# Side-chain swaps in an antibody Fv against mouse developmental pluripotency-associated protein 5A

Target, developmental pluripotency-associated protein 5A from Mus musculus: MMVTLVTRKDIPPWVKVPEDLKDPEVFQVQSLVLKYLFGPQGSRMSHIEQVSQAMFELKNLESPEELIEVFIYGSQNNKIRAKWMLQSMAERYHLRQQKGVLKLEESMKTLELGQCIE

Starting Fv, with its heavy (H:) and light (L:) chains each numbered sequentially: VH: QVQLQQSGPRLVRPSQTLSLTCAISGDSVSSSSSAWSWIRQSPSRGLEWLGRTYLRSSWKDDYAVSVKSRITVNPDTSRNQFTLQLNSVTPEDTALYYCARSERRRGRFPGYFDYWGQGTLVTVSS VL: QSALTQPASVSGSPGQSITISCTGTSSGVGNLAYVSWYQQHPDKAPKVLLYEAKKRPSGVSSRFSGSKSGNTASLTISGLQAEDQADYHCSSYLYFPMRVFGGGTKLTVL

Computed backbone of the complex, before any changes:
Amino acid sequence: MMVTLVTRKDIPPWVKVPEDLKDPEVFQVQSLVLKYLFGPQGSRMSHIEQVSQAMFELKNLESPEELIEVFIYGSQNNKIRAKWMLQSMAERYHLRQQKGVLKLEESMKTLELGQCIE
Amino acid sequence: QVQLQQSGPRLVRPSQTLSLTCAISGDSVSSSSSAWSWIRQSPSRGLEWLGRTYLRSSWKDDYAVSVKSRITVNPDTSRNQFTLQLNSVTPEDTALYYCARSERRRGRFPGYFDYWGQGTLVTVSS
Amino acid sequence: QSALTQPASVSGSPGQSITISCTGTSSGVGNLAYVSWYQQHPDKAPKVLLYEAKKRPSGVSSRFSGSKSGNTASLTISGLQAEDQADYHCSSYLYFPMRVFGGGTKLTVL
Repeated sequence: MMVTLVTRKDIPPWVKVPEDLKDPEVFQVQSLVLKYLFGPQGSRMSHIEQVSQAMFELKNLESPEELIEVFIYGSQNNKIRAKWMLQSMAERYHLRQQKGVLKLEESMKTLELGQCIE
Repeated sequence: QVQLQQSGPRLVRPSQTLSLTCAISGDSVSSSSSAWSWIRQSPSRGLEWLGRTYLRSSWKDDYAVSVKSRITVNPDTSRNQFTLQLNSVTPEDTALYYCARSERRRGRFPGYFDYWGQGTLVTVSS
Repeated sequence: QSALTQPASVSGSPGQSITISCTGTSSGVGNLAYVSWYQQHPDKAPKVLLYEAKKRPSGVSSRFSGSKSGNTASLTISGLQAEDQADYHCSSYLYFPMRVFGGGTKLTVL
């Protein structure tokens, strides 16, 4: 089953010169992490583009992990800043996943210990 | 056969810049199928990937979030080498530093580090 | 803190088989299809043993094999030899290209 990509239909107004469409920054991420970054069906993508003053284009990579390639366009400073922003968001996602797993393991140990005591 | 040969100082004072060089033979730093990384190793943190450079339409860099404000990885095509600069070092940057190559194909499986330099132990101390 | 957990040490006698585990602490970071394994002898650089969980590069002995199940990848060394005494590191991705490594496993050959 092929992952449907969110494709750009219009160029945002902050992408004003042809040079902003050249030499994109590239960021690759699993589709699951992408949903965290941009929301379901990319619902937050326009907001993130506006905040970062960049434009994103997504391409599905055929891989076992459903990797998505995110092309980042804009001025050089805006492209780099947007890439940093996405990296930081991905880092937070993984830290939250690690924290959640640890909390679940602690809860299951407490439950198992309570059952043994009772 | 690809070989990576490292050079650079082994003692750096706190707040200064750590600079290392990795010379490449048997491949080109500008090869479209390769990416060039720096990895460090310490007893407390183990192996830690720091960043890479590779050539696409232009030279691209990727840096670990933990060091991205202080790190630069630069290619040098004329000498067929690449360098690490890590600014504002502290004693926590004391580590054994490696350069490494990975195979790179756009949009394909992530590569592994198939060739490593010999390692350079850098001590950050006053 | 490492997103991949390995045992600190394992031991075995010559001729035996041993297994070293590598477990992801997050489903996104436990991308076990792309796990690679590295052998590191004292004062030497790491050397790749396996990539994509179980593929061996040219020149790596078939005594080294890999598997994955759930959120755990495993390296198995059969026919243990004295020269197998080394540190073993697993590696995967937090997100591409952010490579992460396990804490390493010291293998002692008794």

All structures and effects on binding described here are computed predictions rather than measurements.

## The light-chain loops and their surroundings

Design 1 introduces L:Y34L and L:A53V into the starting Fv, where L:Y34 rests against target E65 and L:A53 has no lasting target contact. The variant brings neither gain nor loss in predicted binding, and the starting Fv remains the current lead. The pose shifts, but leucine still meets E65, suggesting that this contact does not require an aromatic ring.

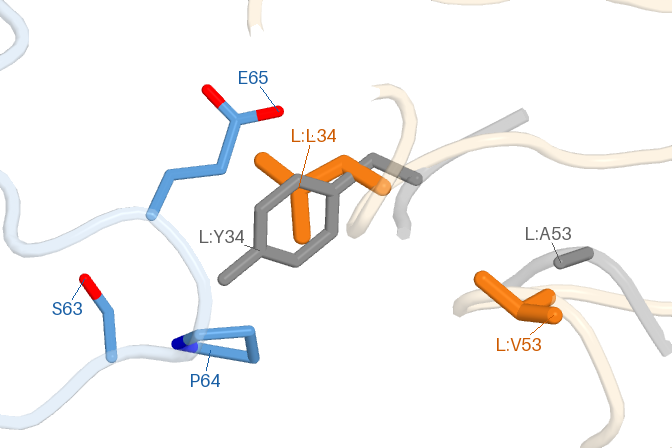
L:Y34L and L:A53V near target S63, P64 and E65, with old side chains gray, new ones orange and target residues blue. Here and below, any dashes link polar atoms that lie close in one sampled model; some don't hold up in repeat predictions, and the text doesn't count them.

Design 2 combines L:A33G, L:Y93L and L:P97N. Of the old residues, only L:A33 reaches the target, grazing E65. Modelled in the complex, the variant appears to be a stronger binder, and all three swaps are carried forward. L:N97 now lies against target Q28, and its neighbor L:F96 gains contact with target F27, while the other two swaps add no contacts of their own. Removing the proline may let CDR-L3 settle along this target strand, although the swaps are not tested separately.

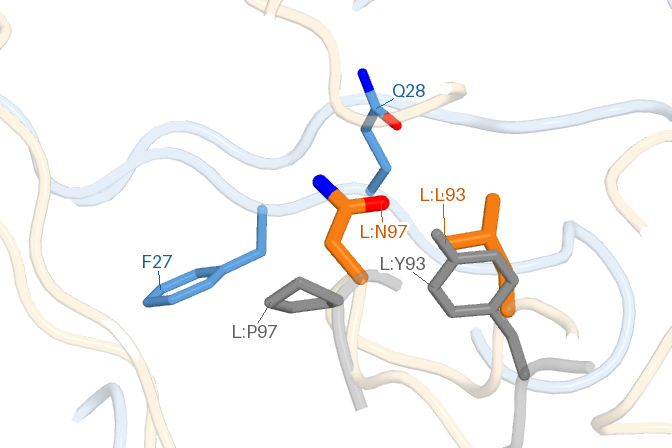
L:P97N and L:Y93L with target F27 and Q28.

Design 3 makes the swaps H:L55Y, L:N31K and L:A53V. L:N31 sits against target E65, whereas the other two positions make no stable contact. The variant is predicted to lower affinity and is set aside. L:K31 forms a salt bridge with target E66, but CDR-H2 loses hydrogen bonds to target D23 and K83. Those losses may outweigh the new charge pair.

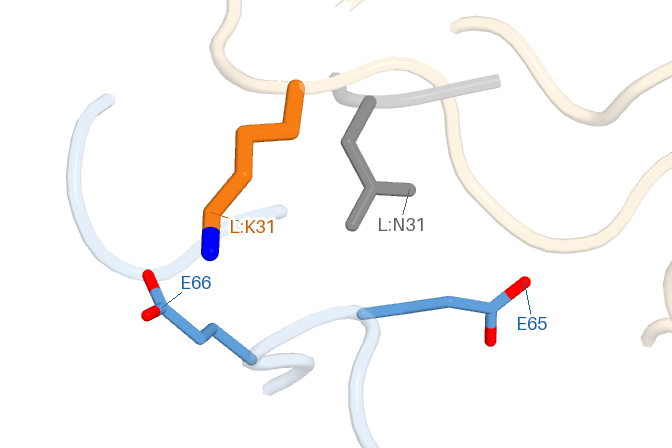
L:N31K beside target E65 and E66.

Design 4 pairs L:S26Q with L:G28M. The serine hydrogen-bonds to target H94 and contacts Q97, and the glycine skims target Q30 and V33. With both swaps installed, the Fv is expected to be an equivalent binder, so the current lead stands. In a shifted pose, L:Q26 meets target L32 and L:M28 finds no regular partner. New CDR-H3 contacts with target L61, E62 and L67 may offset those lost by the light chain.

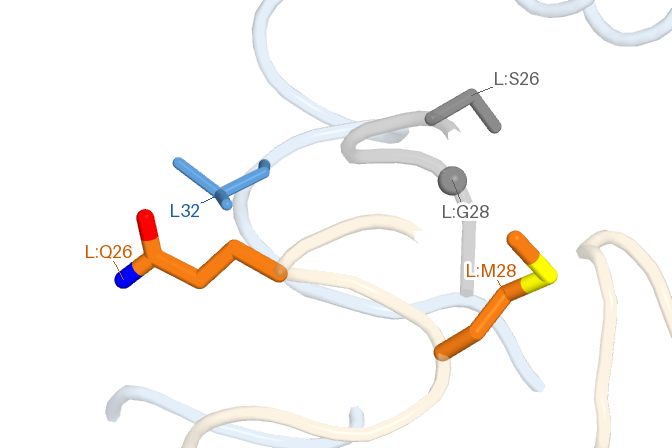
L:S26Q and L:G28M near target L32, with the old binder superposed on the new pose.

Design 5 combines two reversions, L:G33A and L:N97P, with L:A53V. In the current lead, L:G33 grazes target E65, L:N97 contacts target Q28, and L:A53 has no partner. This variant is dropped, as it is predicted to bind less well. L:A33 gains packing and a backbone hydrogen bond with E65, but the proline gives up Q28 and only brushes target Q87. This is consistent with proline fitting poorly beside the strand, without isolating it as the cause.

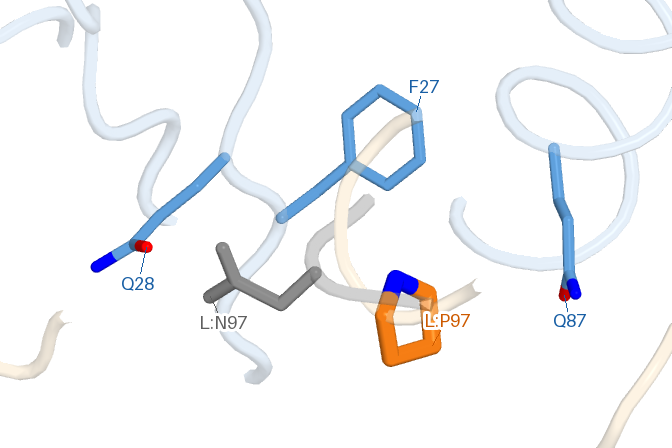
L:N97P with target F27, Q28 and Q87.

## CDR-H3 and the surrounding loops

Design 6 carries the single swap H:R108H, at an arginine that lightly touches target Q28 and L61. In the modelled complex it seems a weaker binder, and it is not retained. Histidine nestles against target L61 and L67, while the light chain loses hydrogen bonds to target E91, Y93 and Q98. Accommodating the ring may therefore carry a cost elsewhere in the interface.

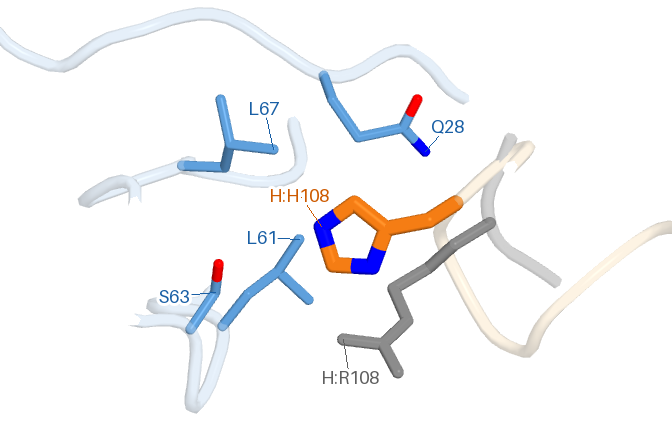
H:R108H among target Q28, L61, S63 and L67.

Design 7 combines H:S57K, L:N31H and L:F96I. H:S57 hydrogen-bonds to target D23, and L:N31 contacts target E65. L:F96 lies among target F27, V29, L86 and Q87, its backbone hydrogen-bonded to that of Q28. The combination is computed to be affinity-lowering and is discarded. H:K57 trades the D23 bond for one to the target K22 backbone, and L:H31 moves to target L32. L:I96 keeps the packing but loses the Q28 bond. Either lost bond could contribute.

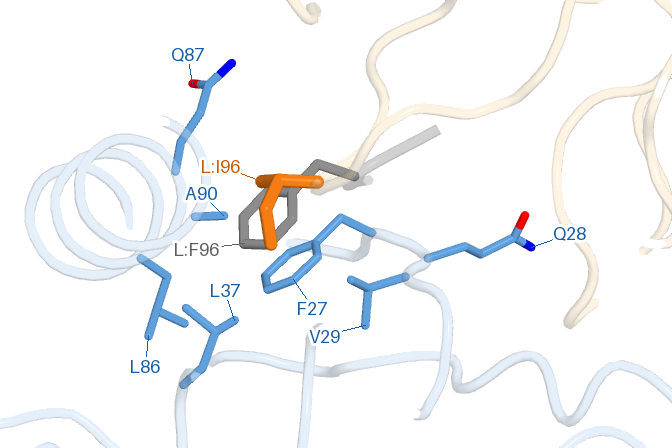
L:F96I with target F27, Q28, V29, L86 and Q87.

Design 8 tests H:R108Q, again replacing the arginine at the edge of target Q28 and L61. With glutamine in place, predicted binding is about the same, and the current lead keeps arginine. Glutamine makes fuller contact with both residues, and the light-chain bonds to target E91 and Q98 survive. Loss of positive charge alone is thus unlikely to explain the histidine result.

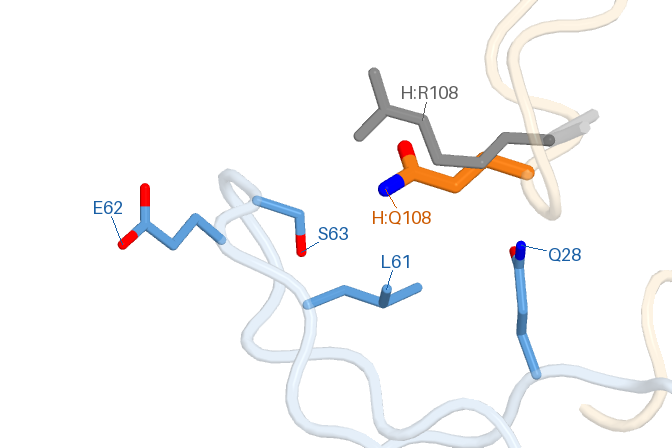
H:R108Q beside target Q28, L61, E62 and S63.

## CDR-L1 and the target loop around E65

Design 9 applies L:N31I to the asparagine resting on target E65. The prediction shows no gain and no loss, and the swap is not adopted. Isoleucine only grazes target Q30, and several light-chain hydrogen bonds give way to packing contacts elsewhere. The asparagine's contact with E65 seems dispensable in this background.

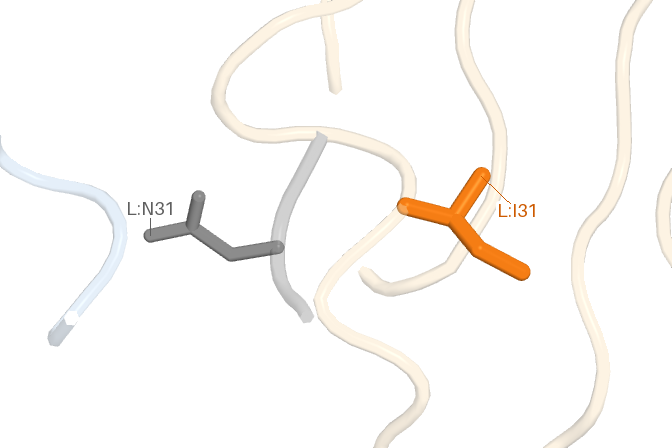
L:N31I, with the old binder superposed on the new pose and no target residue close enough to draw.

Design 10 replaces two glycines through L:G30N and L:G33H. They make only glancing contact with target Q30 and E65, respectively. Modelled with the target, the variant seems no different as a binder, leaving the current lead unchanged. L:N30 hydrogen-bonds to target H94, and L:H33 bonds to target Q30 and E65 while touching L67. Bonds to target D23 and Q98 disappear elsewhere, so the added contacts may merely compensate.

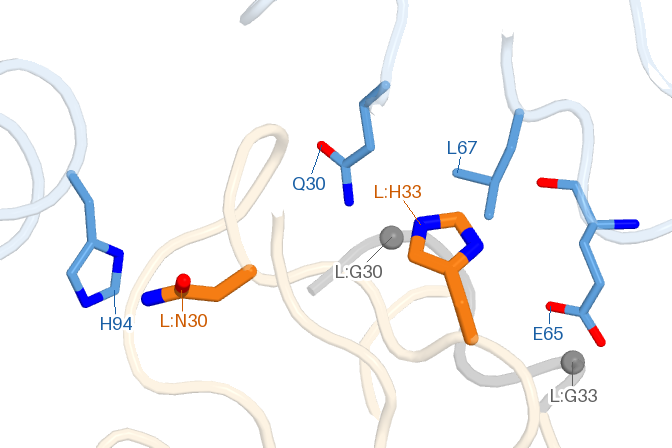
L:G30N and L:G33H with target Q30, E65, L67 and H94, the old binder overlaid on the new pose.

Design 11 groups H:S58H, L:G33H and L:L94S. H:S58 hydrogen-bonds to target D23, while L:G33 and L:L94 brush target E65 and H94, respectively. The variant is predicted to lower affinity sharply and is rejected. H:H58 keeps the D23 bond, L:H33 leans on target P64 and E65, and L:S94 has no lasting contact. These modest changes do not explain so large a decline.

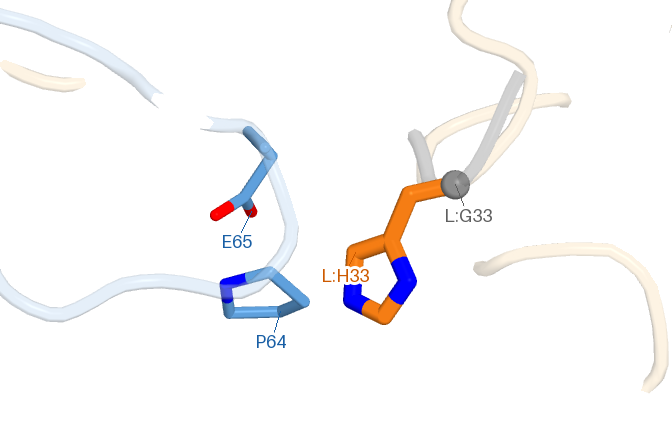
L:G33H beside target P64 and E65.

## CDR-L3, CDR-L1 and the target strand at Q28

Design 12 pairs L:Y34F with L:F96G. The tyrosine contacts target E65 and L67, and the phenylalanine sits among target F27, V29, L86 and Q87 while pairing with the Q28 backbone. With these swaps installed, the Fv is expected to be a superior binder and becomes the current lead. L:F34 spreads across target S63, P64, E65 and L67, adding a backbone hydrogen bond to E65. L:G96 gives up the side-chain packing but keeps the Q28 bond, and L:N97 gains a bond to the target V26 backbone. Glycine plausibly lets the loop follow the strand more closely.

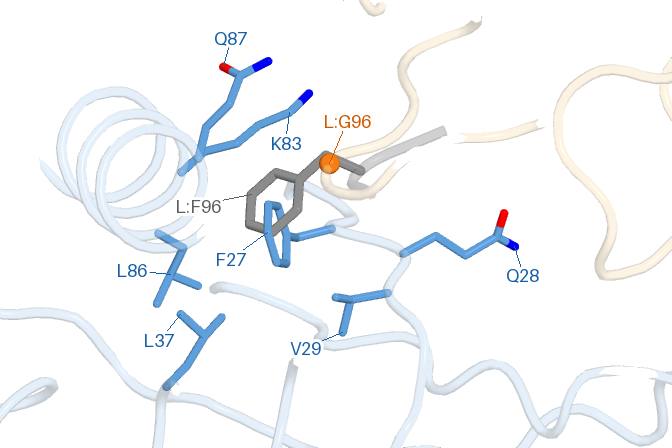
L:F96G with target F27, Q28, V29, L86 and Q87.

Design 13 tests L:F34N, replacing the ring that covers target S63, P64, E65 and L67. The variant is dropped, with poorer predicted binding. Asparagine retains the backbone bond and packing at E65 but loses the other three contacts. A small polar side chain probably cannot cover the nonpolar surfaces of P64 and L67, a reading compatible with the earlier tolerance of leucine here.

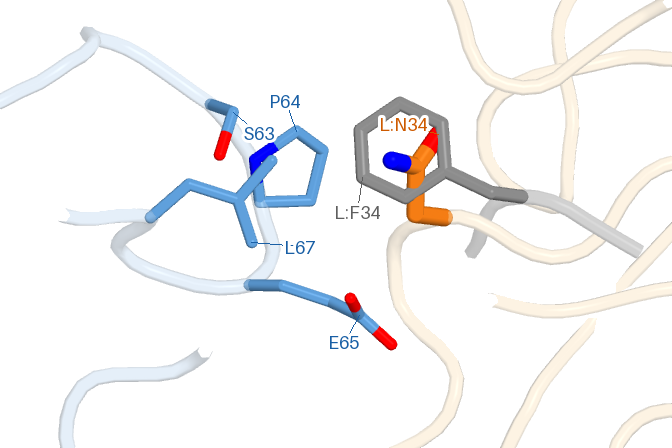
L:F34N with target S63, P64, E65 and L67.

Design 14 makes the reversion L:G96F, at a glycine whose only contact is the backbone bond with target Q28. As modelled, the variant appears to be a weaker binder, so glycine stays. The ring lodges among target F27, L37, L86, Q87 and A90, but the pose shifts and the Q28 bond is lost, as are H:K60's bonds to the target backbone. This single swap isolates a benefit of glycine in the L:F34 background, where backbone pairing seems to matter more than added hydrophobic contact.

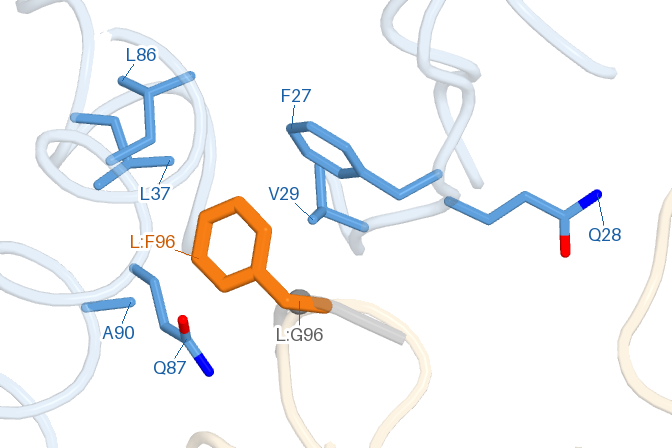
L:G96F among target F27, Q28, L37, L86, Q87 and A90.

Design 15 introduces L:L32K, where the leucine's backbone hydrogen-bonds to target E65. The swap is computed to be slightly affinity-enhancing and joins the current lead. The lysine itself makes no stable contact. Elsewhere, H:R52 gains a hydrogen bond to target Q28, and H:R56 meets target V26 and forms a salt bridge with E69, while H:K60 loses its bridge to target E25. The small benefit is probably indirect, perhaps helped by positive charge near the acidic target loop.

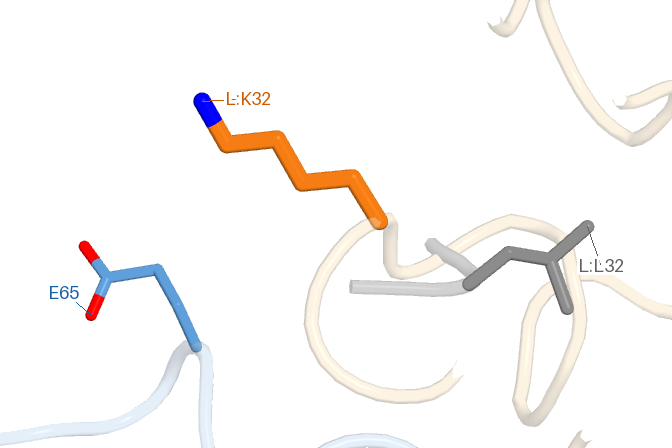
L:L32K near target E65.

## The heavy-chain loops and the acidic patches

Design 16 combines H:S58K and H:F109V. The serine hydrogen-bonds to target D23, and the phenylalanine grazes target Q28. With both installed, the Fv is predicted to be probably an inferior binder, and neither is kept. H:K58 touches D23 without the hydrogen bond, and H:V109 rests on target E66. The lost bond may matter, but the two effects cannot be separated.

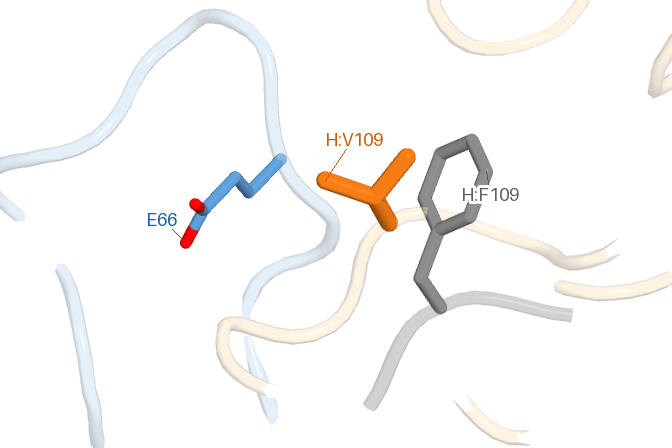
H:F109V beside target E66.

Design 17 replaces three basic residues through H:K60H, H:R106H and H:R108Q. H:K60 forms a salt bridge with target D23 and bonds to the P24 backbone. Both arginines pair with target E66, and H:R108 also contacts target N60. The variant is dropped for weaker predicted binding. H:H60 only skims target P24 to V26, H:H106 hydrogen-bonds to E66, and H:Q108 turns to target L67. Losing three salt bridges is the likely cause. H:R108Q alone is neutral in design 8, but there the arginine has no bridge to lose.

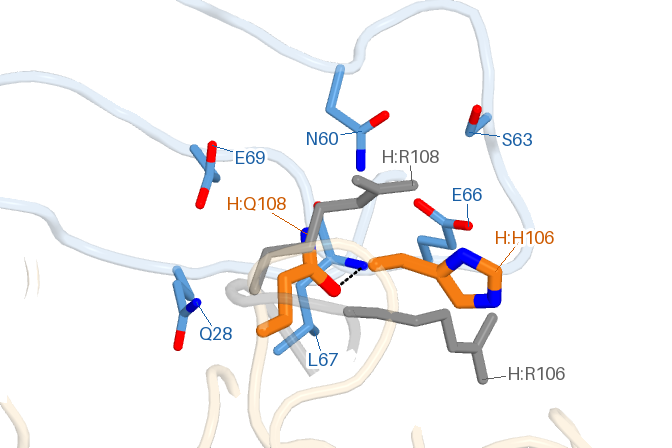
H:R106H and H:R108Q with target N60, E66, L67 and E69.

Design 18 combines H:Y54R, H:F109T and L:S27N. The two aromatic residues lightly touch target V26 and Q28, respectively, and L:S27 holds target Q30 through packing and a backbone hydrogen bond. In the modelled complex the variant seems a weaker binder, and the current lead stands. Neither new heavy-chain residue keeps a contact, and L:N27 moves to target L32, Q97 and E105. H:R52 and H:R56 lose their hold on target Q28, V26 and E69, which may account for the decline.

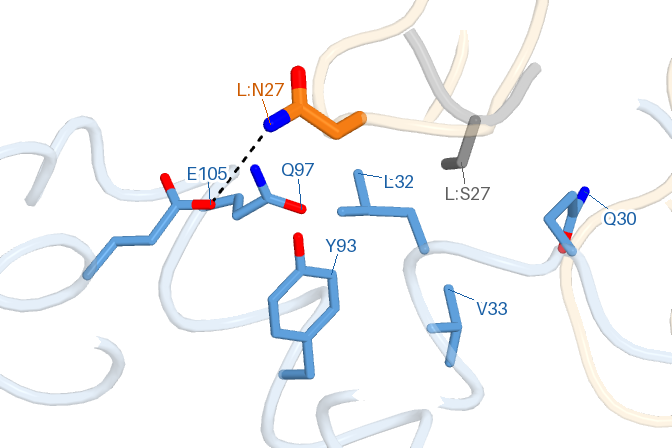
L:S27N with target Q30, L32, Q97 and E105.

## The interface as a whole

Design 15 is the best overall, carrying L:L32K, L:A33G, L:Y34F, L:Y93L, L:F96G and L:P97N. It is predicted to bind far better than the starting Fv, and its interface is modelled with moderate confidence.

Its sequence is: VH: QVQLQQSGPRLVRPSQTLSLTCAISGDSVSSSSSAWSWIRQSPSRGLEWLGRTYLRSSWKDDYAVSVKSRITVNPDTSRNQFTLQLNSVTPEDTALYYCARSERRRGRFPGYFDYWGQGTLVTVSS VL: QSALTQPASVSGSPGQSITISCTGTSSGVGNKGFVSWYQQHPDKAPKVLLYEAKKRPSGVSSRFSGSKSGNTASLTISGLQAEDQADYHCSSLLYGNMRVFGGGTKLTVL

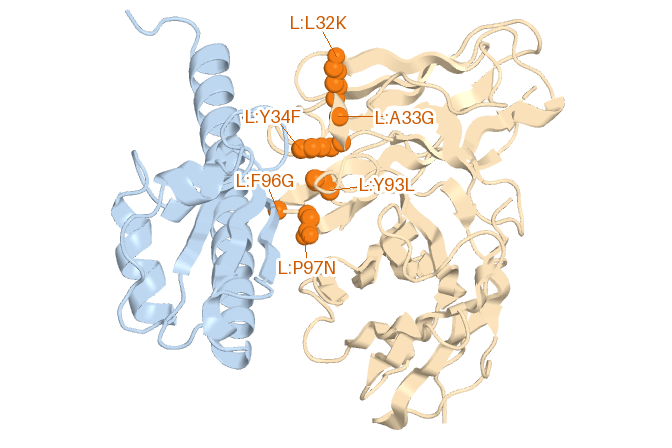
The final complex, with the target pale blue, the binder pale orange and side chains that differ from the start as orange spheres.

The predictions favor a binder that follows the target strand around Q28 and covers the nonpolar surface at L67. The clearest evidence, from single swaps, supports glycine over phenylalanine at L:96 and hydrophobic phenylalanine over asparagine at L:34. In the final model, the L:G96 backbone bonds to target Q30, and L:F34, L:L93 and H:P110 all meet target L67. L:L94, L:Y95 and H:V65 lay nonpolar or aromatic side chains along the target helix from Q87 to H94.

Around these contacts, the models favor complementary charges and short hydrogen-bonding groups. H:K60, H:S57 and H:S58 engage target D23, H:R106 and H:R108 face target E66, H:R56 pairs with target E69, and H:D62 with target K83.

The predictions argue against bulk at L:96, a small polar residue at L:34 and histidine at H:108. With less certainty, because the swaps come in groups, they also disfavor proline at L:97 and the joint removal of the heavy-chain salt bridges. Larger side chains that add local contacts offer little predicted benefit when hydrogen bonds are lost elsewhere.